# Side-chain replacements in a minibinder against a non-specific lipid-transfer protein

The target is a plant non-specific lipid-transfer protein.

Target sequence: MAVTKLALVGSMMACMMITCSYGESTLTCEQVTVWLLPCIPYGIFGGNVSSLCCQGVYSLNAAYKNGDDRRGACQCIKDRAALIPGIDYNYVNEVPEKCGTKCPFKVYPSTNCSAVN

Starting binder sequence: NKKKRKKFLIKKIKELLKKDPKLKEKLGFYVEEIAEDEDDTEDDIEILSMIYYFLIFEERLKNEISEEEAEKDIELFMKVLKKAFEKRKKKQ

The predicted pose of the binder on its target:
């Protein structure tokens, strides 16, 4: 009984050491971008937030594991929004609330994403 | 206003795809299916916007990422695109 439990614990720890990257963000800017692509029309024109946009927001929120993920996503959104002519940051920042979610951070050109919790 | 936006997006997407035959092979079907559809829906605009801005971002990154990273970006995008297109078909 004790030998079996010790072997299981050892196997689990070896698997974690081989396959896990603790403390590293696995959320990539490409994943953030692809999930939020459907939101760009709202960010430019306002109007109605589509179900595709909200599904992307839900996927992004579910992917956050820690504060490093939120800081990384903040920086990614800030950098990619700057590439979009006509983007309105007030529209961008309305999306989480309009999707019925709590907005973890606001993104403006002046936002210091390193300070996001 | 949707008709004008749809025409603009299709024109810009086709210009970008001429530069990249690999992406044209993967994305061309979706663009042509929407272009042949006479209905100008919000779903059409959203799918075309997704394709357009994906192509814009990949063009800006092409000299900064490896071919392997670019292929992973395409795989991620294709998953989202297929889901959006299937949802569009169910509404029709």
């Amino acid at each position: 009984m004790a030998v079996t439990k010790l072997a299981l614990v050892g196997s689990m720890m070896a698997c974690m050491m081989i396959t896990c990257s603790y403390g590293e963000s696995t959320l990539t800017c490409e994943q953030v971008t692809v999930w939020l692509l459907p939101c760009i029309p709202y960010g430019i024109f306002g109007g109605n937030v589509s179900s595709l946009c909200c599904q992307g927001v839900y996927s992004l929120n579910a992917a956050y594991k820690n504060g490093d993920d939120r800081r990384g996503a903040c920086q990614c959104i800030k950098d990619r929004a700057a590439l979009i002519p006509g983007i309105d940051y007030n529209y961008v920042n309305e999306v989480p609330e309009k999707c019925g979610t709590k907005c973890p951070f606001k993104v403006y050109p002046s936002t210091n994403c390193s300070a996001v919790n | 206003n949707k008709k004008k936006r749809k025409k603009f997006l299709i024109k810009k997407i086709k210009e970008l795809l001429k530069k990249d035959p690999k992406l044209k092979e993967k994305l061309g079907f979706y663009v042509e299916e929407i272009a042949e559809d006479e209905d100008d829906t919000e779903d059409d605009i959203e799918i075309l916007s997704m394709i357009y801005y994906f192509l814009i971002f990949e063009e800006r990154l092409k000299n900064e990422i490896s071919e392997e990273e670019a292929e992973k970006d395409i795989e991620l995008f294709m998953k989202v695109l297929k889901k959006a297109f299937e949802k569009r078909k169910k509404k029709q």

All structures and binding effects described here come from computation, and none has been measured.

1. Replacing binder Phe57 with Arg is disfavored by the calculation relative to the parent, the best design so far. Phe57, on helix 3, lies against target Thr33, Leu37, Ile40, Arg80, Leu83 and Ile84, whereas the variant has no reliably modelled binding position. A positive charge probably suits neither this largely nonpolar patch nor its arginine.

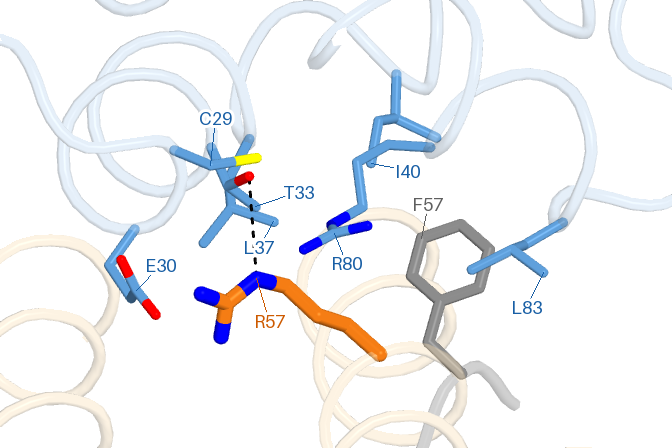
Binder Phe57 (gray) to Arg (orange), with target residues in blue, including Leu37, Ile40 and Arg80. These views use one predicted model apiece and draw its polar contacts as dashes; a bond that most other predictions lack is treated as absent in the text.

2. Phe77 to Trp with Val80 to Ile, both on binder helix 4, gives a poorer predicted binder. Both parent residues touch target Val34, and Phe77 also meets target Leu37. The variant cannot be placed with confidence. Since both replacements stay hydrophobic, added bulk is a plausible cause, at either position or both.

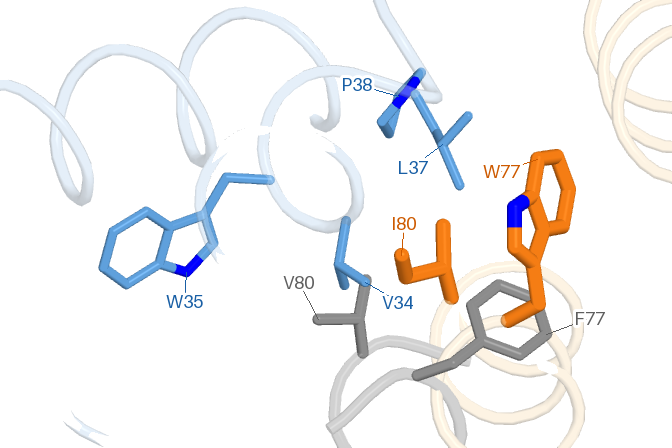
Phe77 to Trp and Val80 to Ile, beside target Val34 and Leu37.

3. The calculation disfavors Phe54 to Trp combined with Phe57 to Tyr. The two parent rings on helix 3 share target Leu37, and no dependable complex emerges once they are replaced. The larger indole may crowd this surface, or the tyrosine hydroxyl may be costly to bury.

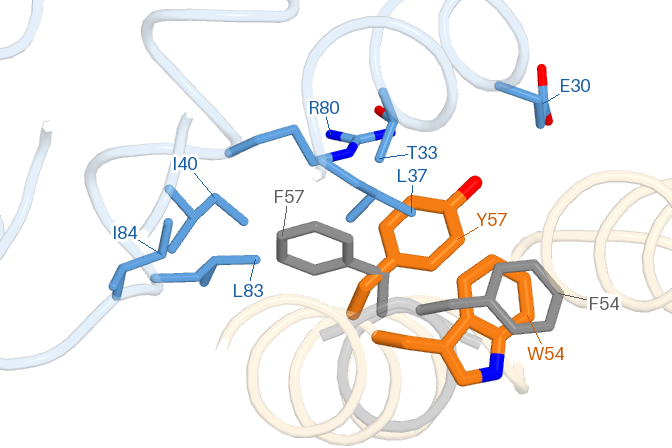
Phe54 to Trp and Phe57 to Tyr, with target Thr33, Leu37 and Ile40.

4. Arg5 to Gln, Phe57 to Gln and Leu76 to Glu together make a poorer predicted binder. In the parent, Arg5 on helix 1 rests against target Phe45, and Leu76 on helix 4 grazes target Glu30, Gln31 and Val34. The variant's placement is uncertain. Losing the Phe57 ring and bringing an acid near target Glu30 could both contribute.

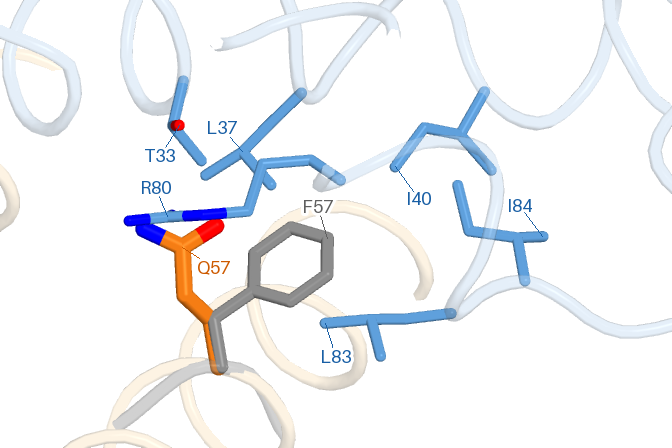
Phe57 to Gln, overlaid on the parent's pose, with target Leu37, Ile40 and Ile84.

5. Lys87 to His, on binder helix 4, is disfavored by the calculation. The lysine donates a hydrogen bond to target Ser51. The shorter, mostly neutral histidine may not reach this partner, although the variant's model is too uncertain to show it.

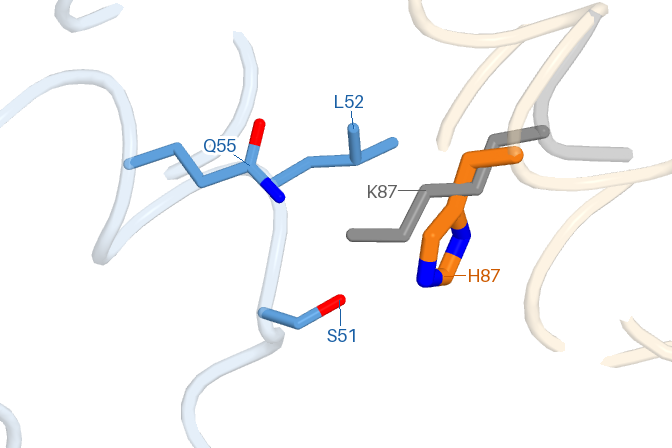
Lys87 to His, near target Ser51, Leu52 and Gln55.

6. With Tyr53 to Lys, Leu61 to Phe and Phe77 to Leu, the design is a poorer predicted binder. In the parent, Tyr53 on helix 3 covers target Ile40 and Ile84, while Leu61 only brushes target Glu30 and Arg80. No convincing arrangement is found for the variant. Removing the aromatic rings at binder positions 53 and 77 from nonpolar surfaces is a possible explanation.

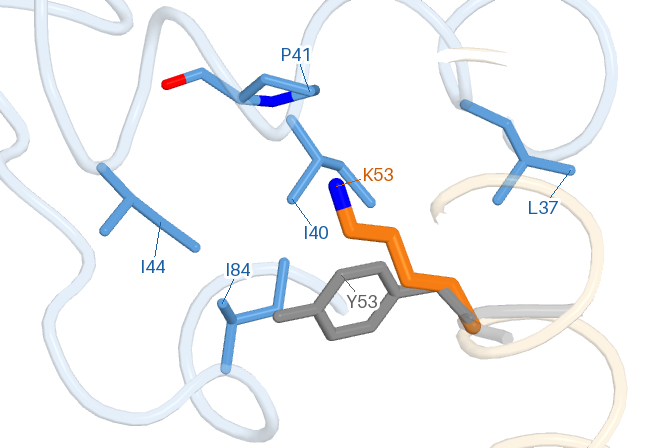
Tyr53 to Lys, superimposed on the parent's pose, with target Ile40, Pro41 and Ile84.

7. Pairing Phe54 to Ala with Phe57 to Tyr is disfavored by the calculation. Alanine removes a ring that touches target Leu37, and the new contacts cannot be assigned reliably. Tyr57 now accompanies a loss with both a larger and a smaller residue at position 54, which casts suspicion on its hydroxyl without isolating it.

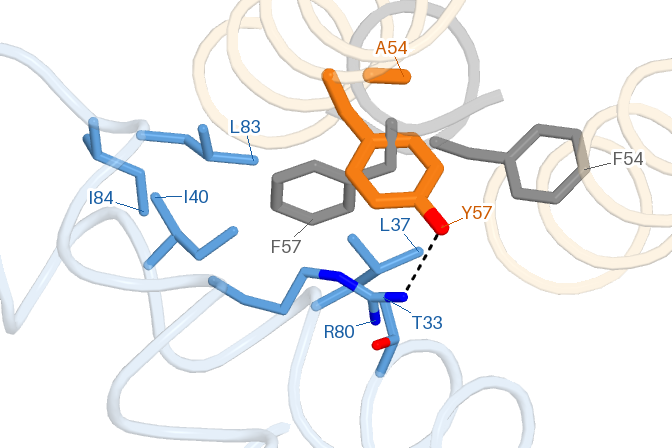
Phe54 to Ala and Phe57 to Tyr, with target Leu37, Ile40 and Leu83.

8. Glu69 to Lys with Asp73 to Phe, on binder helix 4, is strongly favored by the calculation, and this variant becomes the parent. Asp73 holds a negative charge close to target Glu30, whereas Phe73 lies across target Glu30, Thr33 and Val34. Lys69 also reaches Glu30, where Glu69 has no steady contact. Relief of repulsion, a complementary charge and broader packing probably combine, in unknown shares. Elsewhere, binder Tyr53 gains target Pro41 and binder Leu61 gains target Arg80, while binder Ser49 loosens from Pro41 and binder Glu46 loses its hydrogen bond to target Ser50.

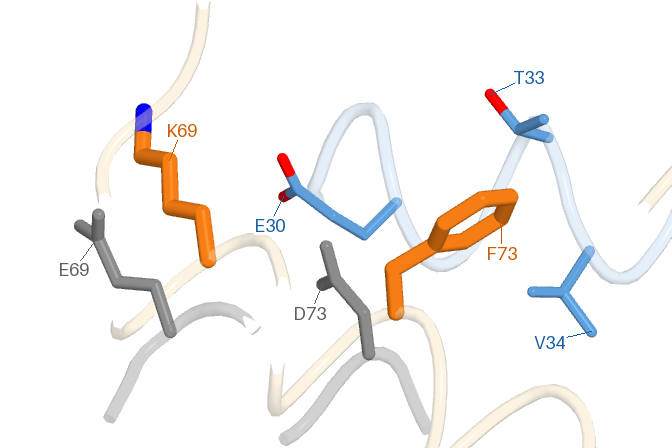
Glu69 to Lys and Asp73 to Phe, with target Glu30, Thr33 and Val34.

9. Phe73 to Tyr yields a much poorer predicted binder. The ring still meets target Glu30, Thr33 and Val34, although binder Tyr53 loses target Pro41. The contacts do not readily explain so large a drop; the added hydroxyl may lose water without finding a good hydrogen-bond partner.

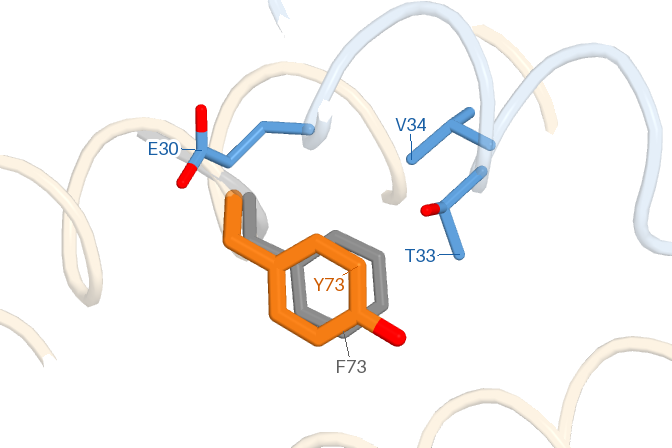
Phe73 to Tyr, beside target Glu30, Thr33 and Val34.

10. Tyr53 to Phe, Phe77 to Leu and Val80 to Lys are together strongly disfavored by the calculation. Phe53 keeps target Ile40 and Ile44 but loses Pro41, and Leu77 only skims target Val34 and Leu37. Binder Lys80 retains target Val34 and adds Pro38, bringing a charged residue onto nonpolar surface. Thinner packing and that mismatch may both matter.

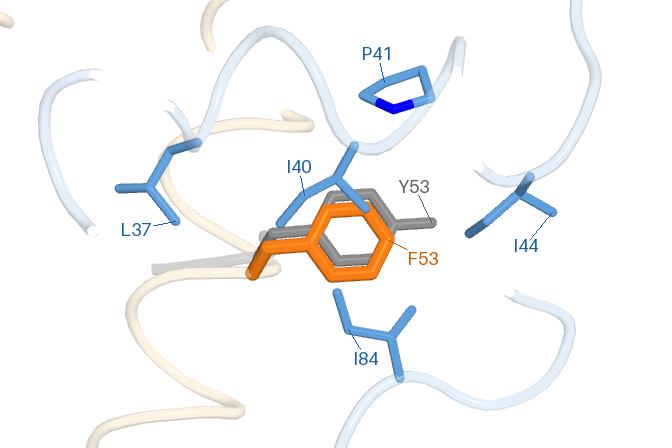
Tyr53 to Phe, with target Ile40, Pro41 and Ile44.

11. Combining Phe57 to Leu, Ala84 to Glu and Lys87 to Ser produces a far poorer predicted binder. Leu57 retains target Leu83 and Ile84 but gives up Thr33, Leu37, Ile40 and Arg80. Binder Glu84 still touches target Leu52, while Ser87 lacks the lysine's light contact with target Gln55. The shrunken footprint at position 57 is the likeliest cause, though it is not tested alone.

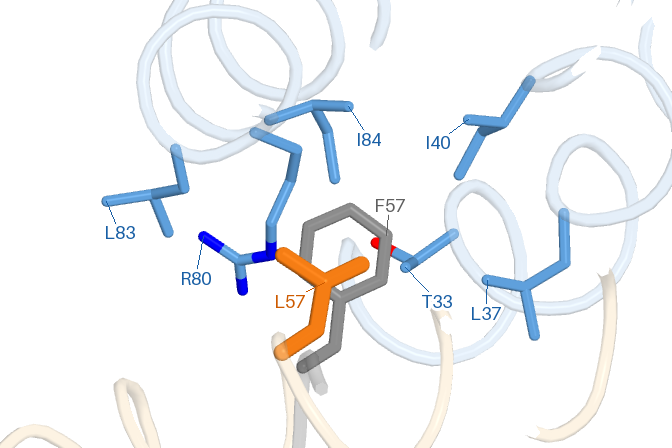
Phe57 to Leu, with target Leu37, Leu83 and Ile84.

12. Ser49 to Gly with Arg60 to Trp, on binder helix 3, is heavily disfavored by the calculation. In the parent, Ser49 lightly touches target Pro41, and Arg60 hydrogen-bonds to the backbone of target Leu83. The variant has no trustworthy binding geometry. Glycine may destabilize the helix, or the rigid indole may fit badly where a flexible arginine is accommodated.

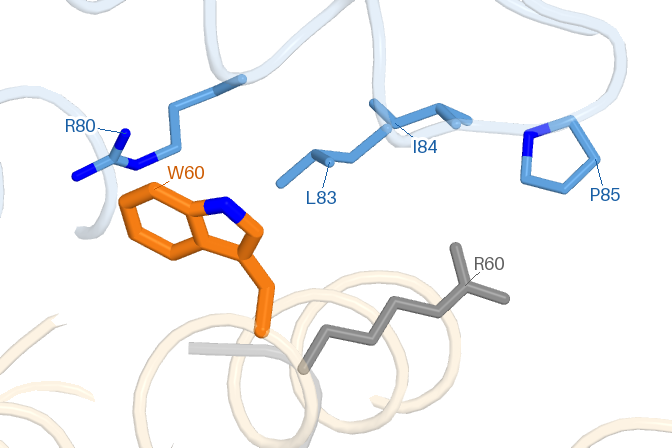
Arg60 to Trp, near target Arg80, Leu83 and Pro85.

13. Binder Val80 to Met gives a much poorer predicted binder. Methionine keeps target Val34 and adds Leu37, so the contacts alone do not explain the result. A compact side chain may fit best here, consistent with the losses in trials carrying Ile or Lys at this position.

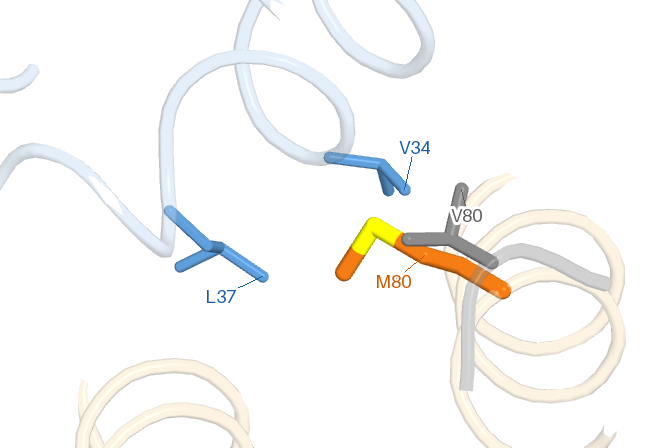
Binder Val80 to Met, beside target Val34 and Leu37.

14. Ile56 to Phe, on binder helix 3, is favored by the calculation and passes into the parent. The isoleucine makes no persistent contact, whereas the ring reaches target Leu83, Ile84 and Pro85, probably extending the hydrophobic patch around binder Phe57. The gain comes although binder Tyr53 loses target Ile44 and binder Arg60 loses its bond to the Leu83 backbone, suggesting that this bond is dispensable.

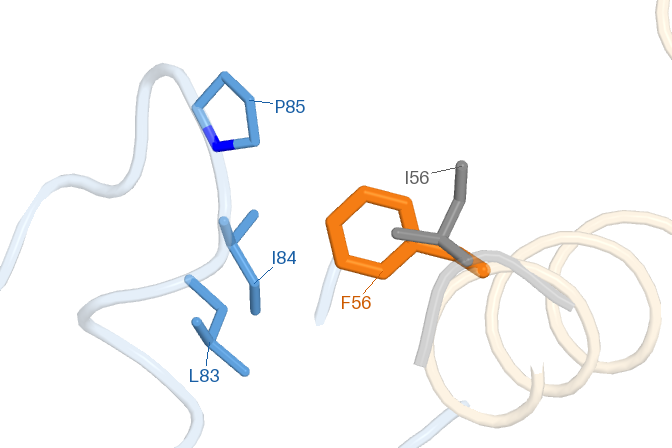
Ile56 to Phe, with target Leu83, Ile84 and Pro85.

15. Arg5 to Met, Asp39 to Lys and Glu46 to Asp make a better predicted binder, and all are carried forward. Binder position 5 and loop position 39 have no steady target contact before or after. Asp46 on helix 3 touches target Ser50 as Glu46 does, and binder Met50 loses target Leu37. These contacts leave the improvement unexplained.

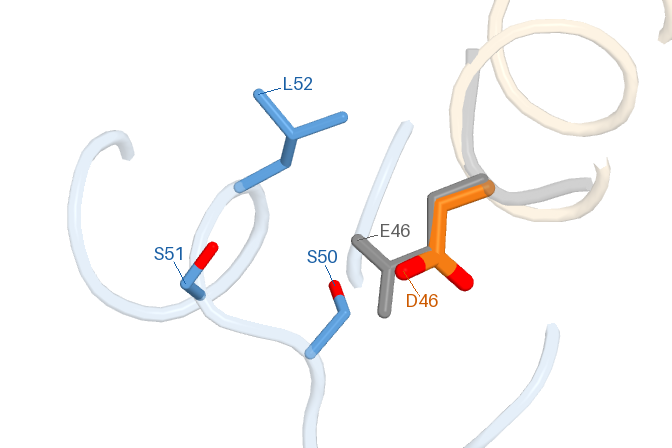
Glu46 to Asp, near target Ser50, Ser51 and Leu52.

16. Phe57 to Glu is strongly disfavored by the calculation. Without the ring that links target Thr33, Leu37 and Ile40 to Arg80, Leu83 and Ile84, the complex is no longer modelled with confidence. Any attraction to target Arg80 seems insufficient to offset lost packing and a buried charge. Together with trial 1, this argues against either charge here.

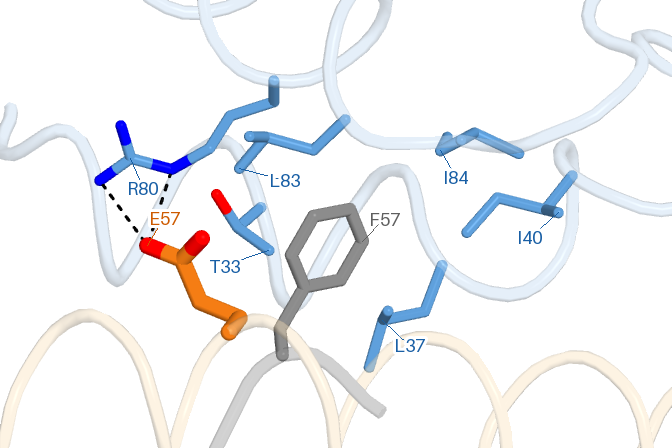
Phe57 to Glu, with target Leu37, Ile40 and Arg80.

17. Asp46 to Leu, Ser49 to Ile and Phe57 to Ile result in a far poorer predicted binder. Leu46 trades target Ser50 for Leu52 and Ile49 settles against target Pro41, but Ile57 keeps only target Thr33. The binder shifts, and its Tyr53 exchanges target Pro41 for Ile84. The new nonpolar contacts apparently cannot make up for the missing ring, though the three effects are not separated.

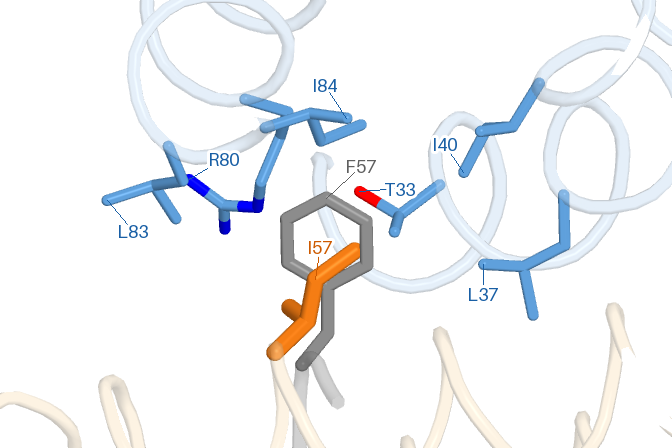
Phe57 to Ile, with target Thr33, Leu37 and Ile84.

The best design overall comes from trial 15 and carries Arg5 to Met, Asp39 to Lys, Glu46 to Asp, Ile56 to Phe, Glu69 to Lys and Asp73 to Phe. It is a far better predicted binder than the starting design, with a confidently modelled interface.

Final binder sequence: NKKKMKKFLIKKIKELLKKDPKLKEKLGFYVEEIAEDEKDTEDDIDILSMIYYFLFFEERLKNEISEEKAEKFIELFMKVLKKAFEKRKKKQ

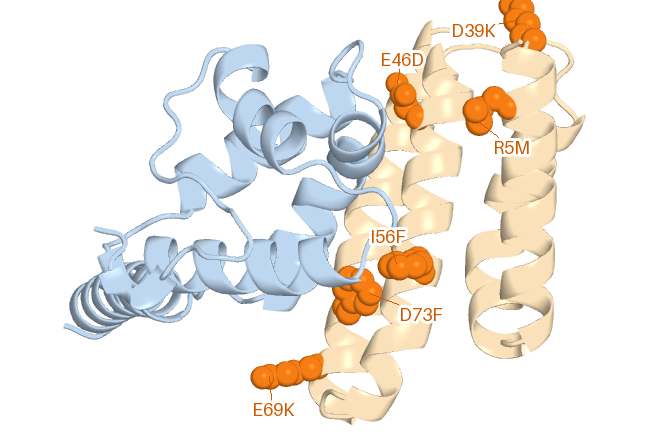
The final complex, with the target pale blue, the binder pale orange and side chains that differ from the start as orange spheres.

For this target, the predictions favor an aromatic, largely nonpolar face on binder helices 3 and 4. On helix 3, Phe57 spans the patch around target Leu37, Ile40, Leu83 and Ile84, and Phe56 extends coverage to target Pro85. Alongside them, Tyr53 covers target Ile40 and Pro41, and Met50 meets target Pro38. On helix 4, Phe73, Leu76, Phe77 and a compact Val80 surround target Val34, and the pair Lys69 and Phe73 is preferred to two acids near target Glu30.

The predictions disfavor a charge at binder position 57, a tyrosine at 73 and a methionine at 80, each tested alone, as well as His87 in the starting design. Less directly, the combined replacements argue against polar or aliphatic substitutes for Phe57 and against changing Tyr53 or Phe77.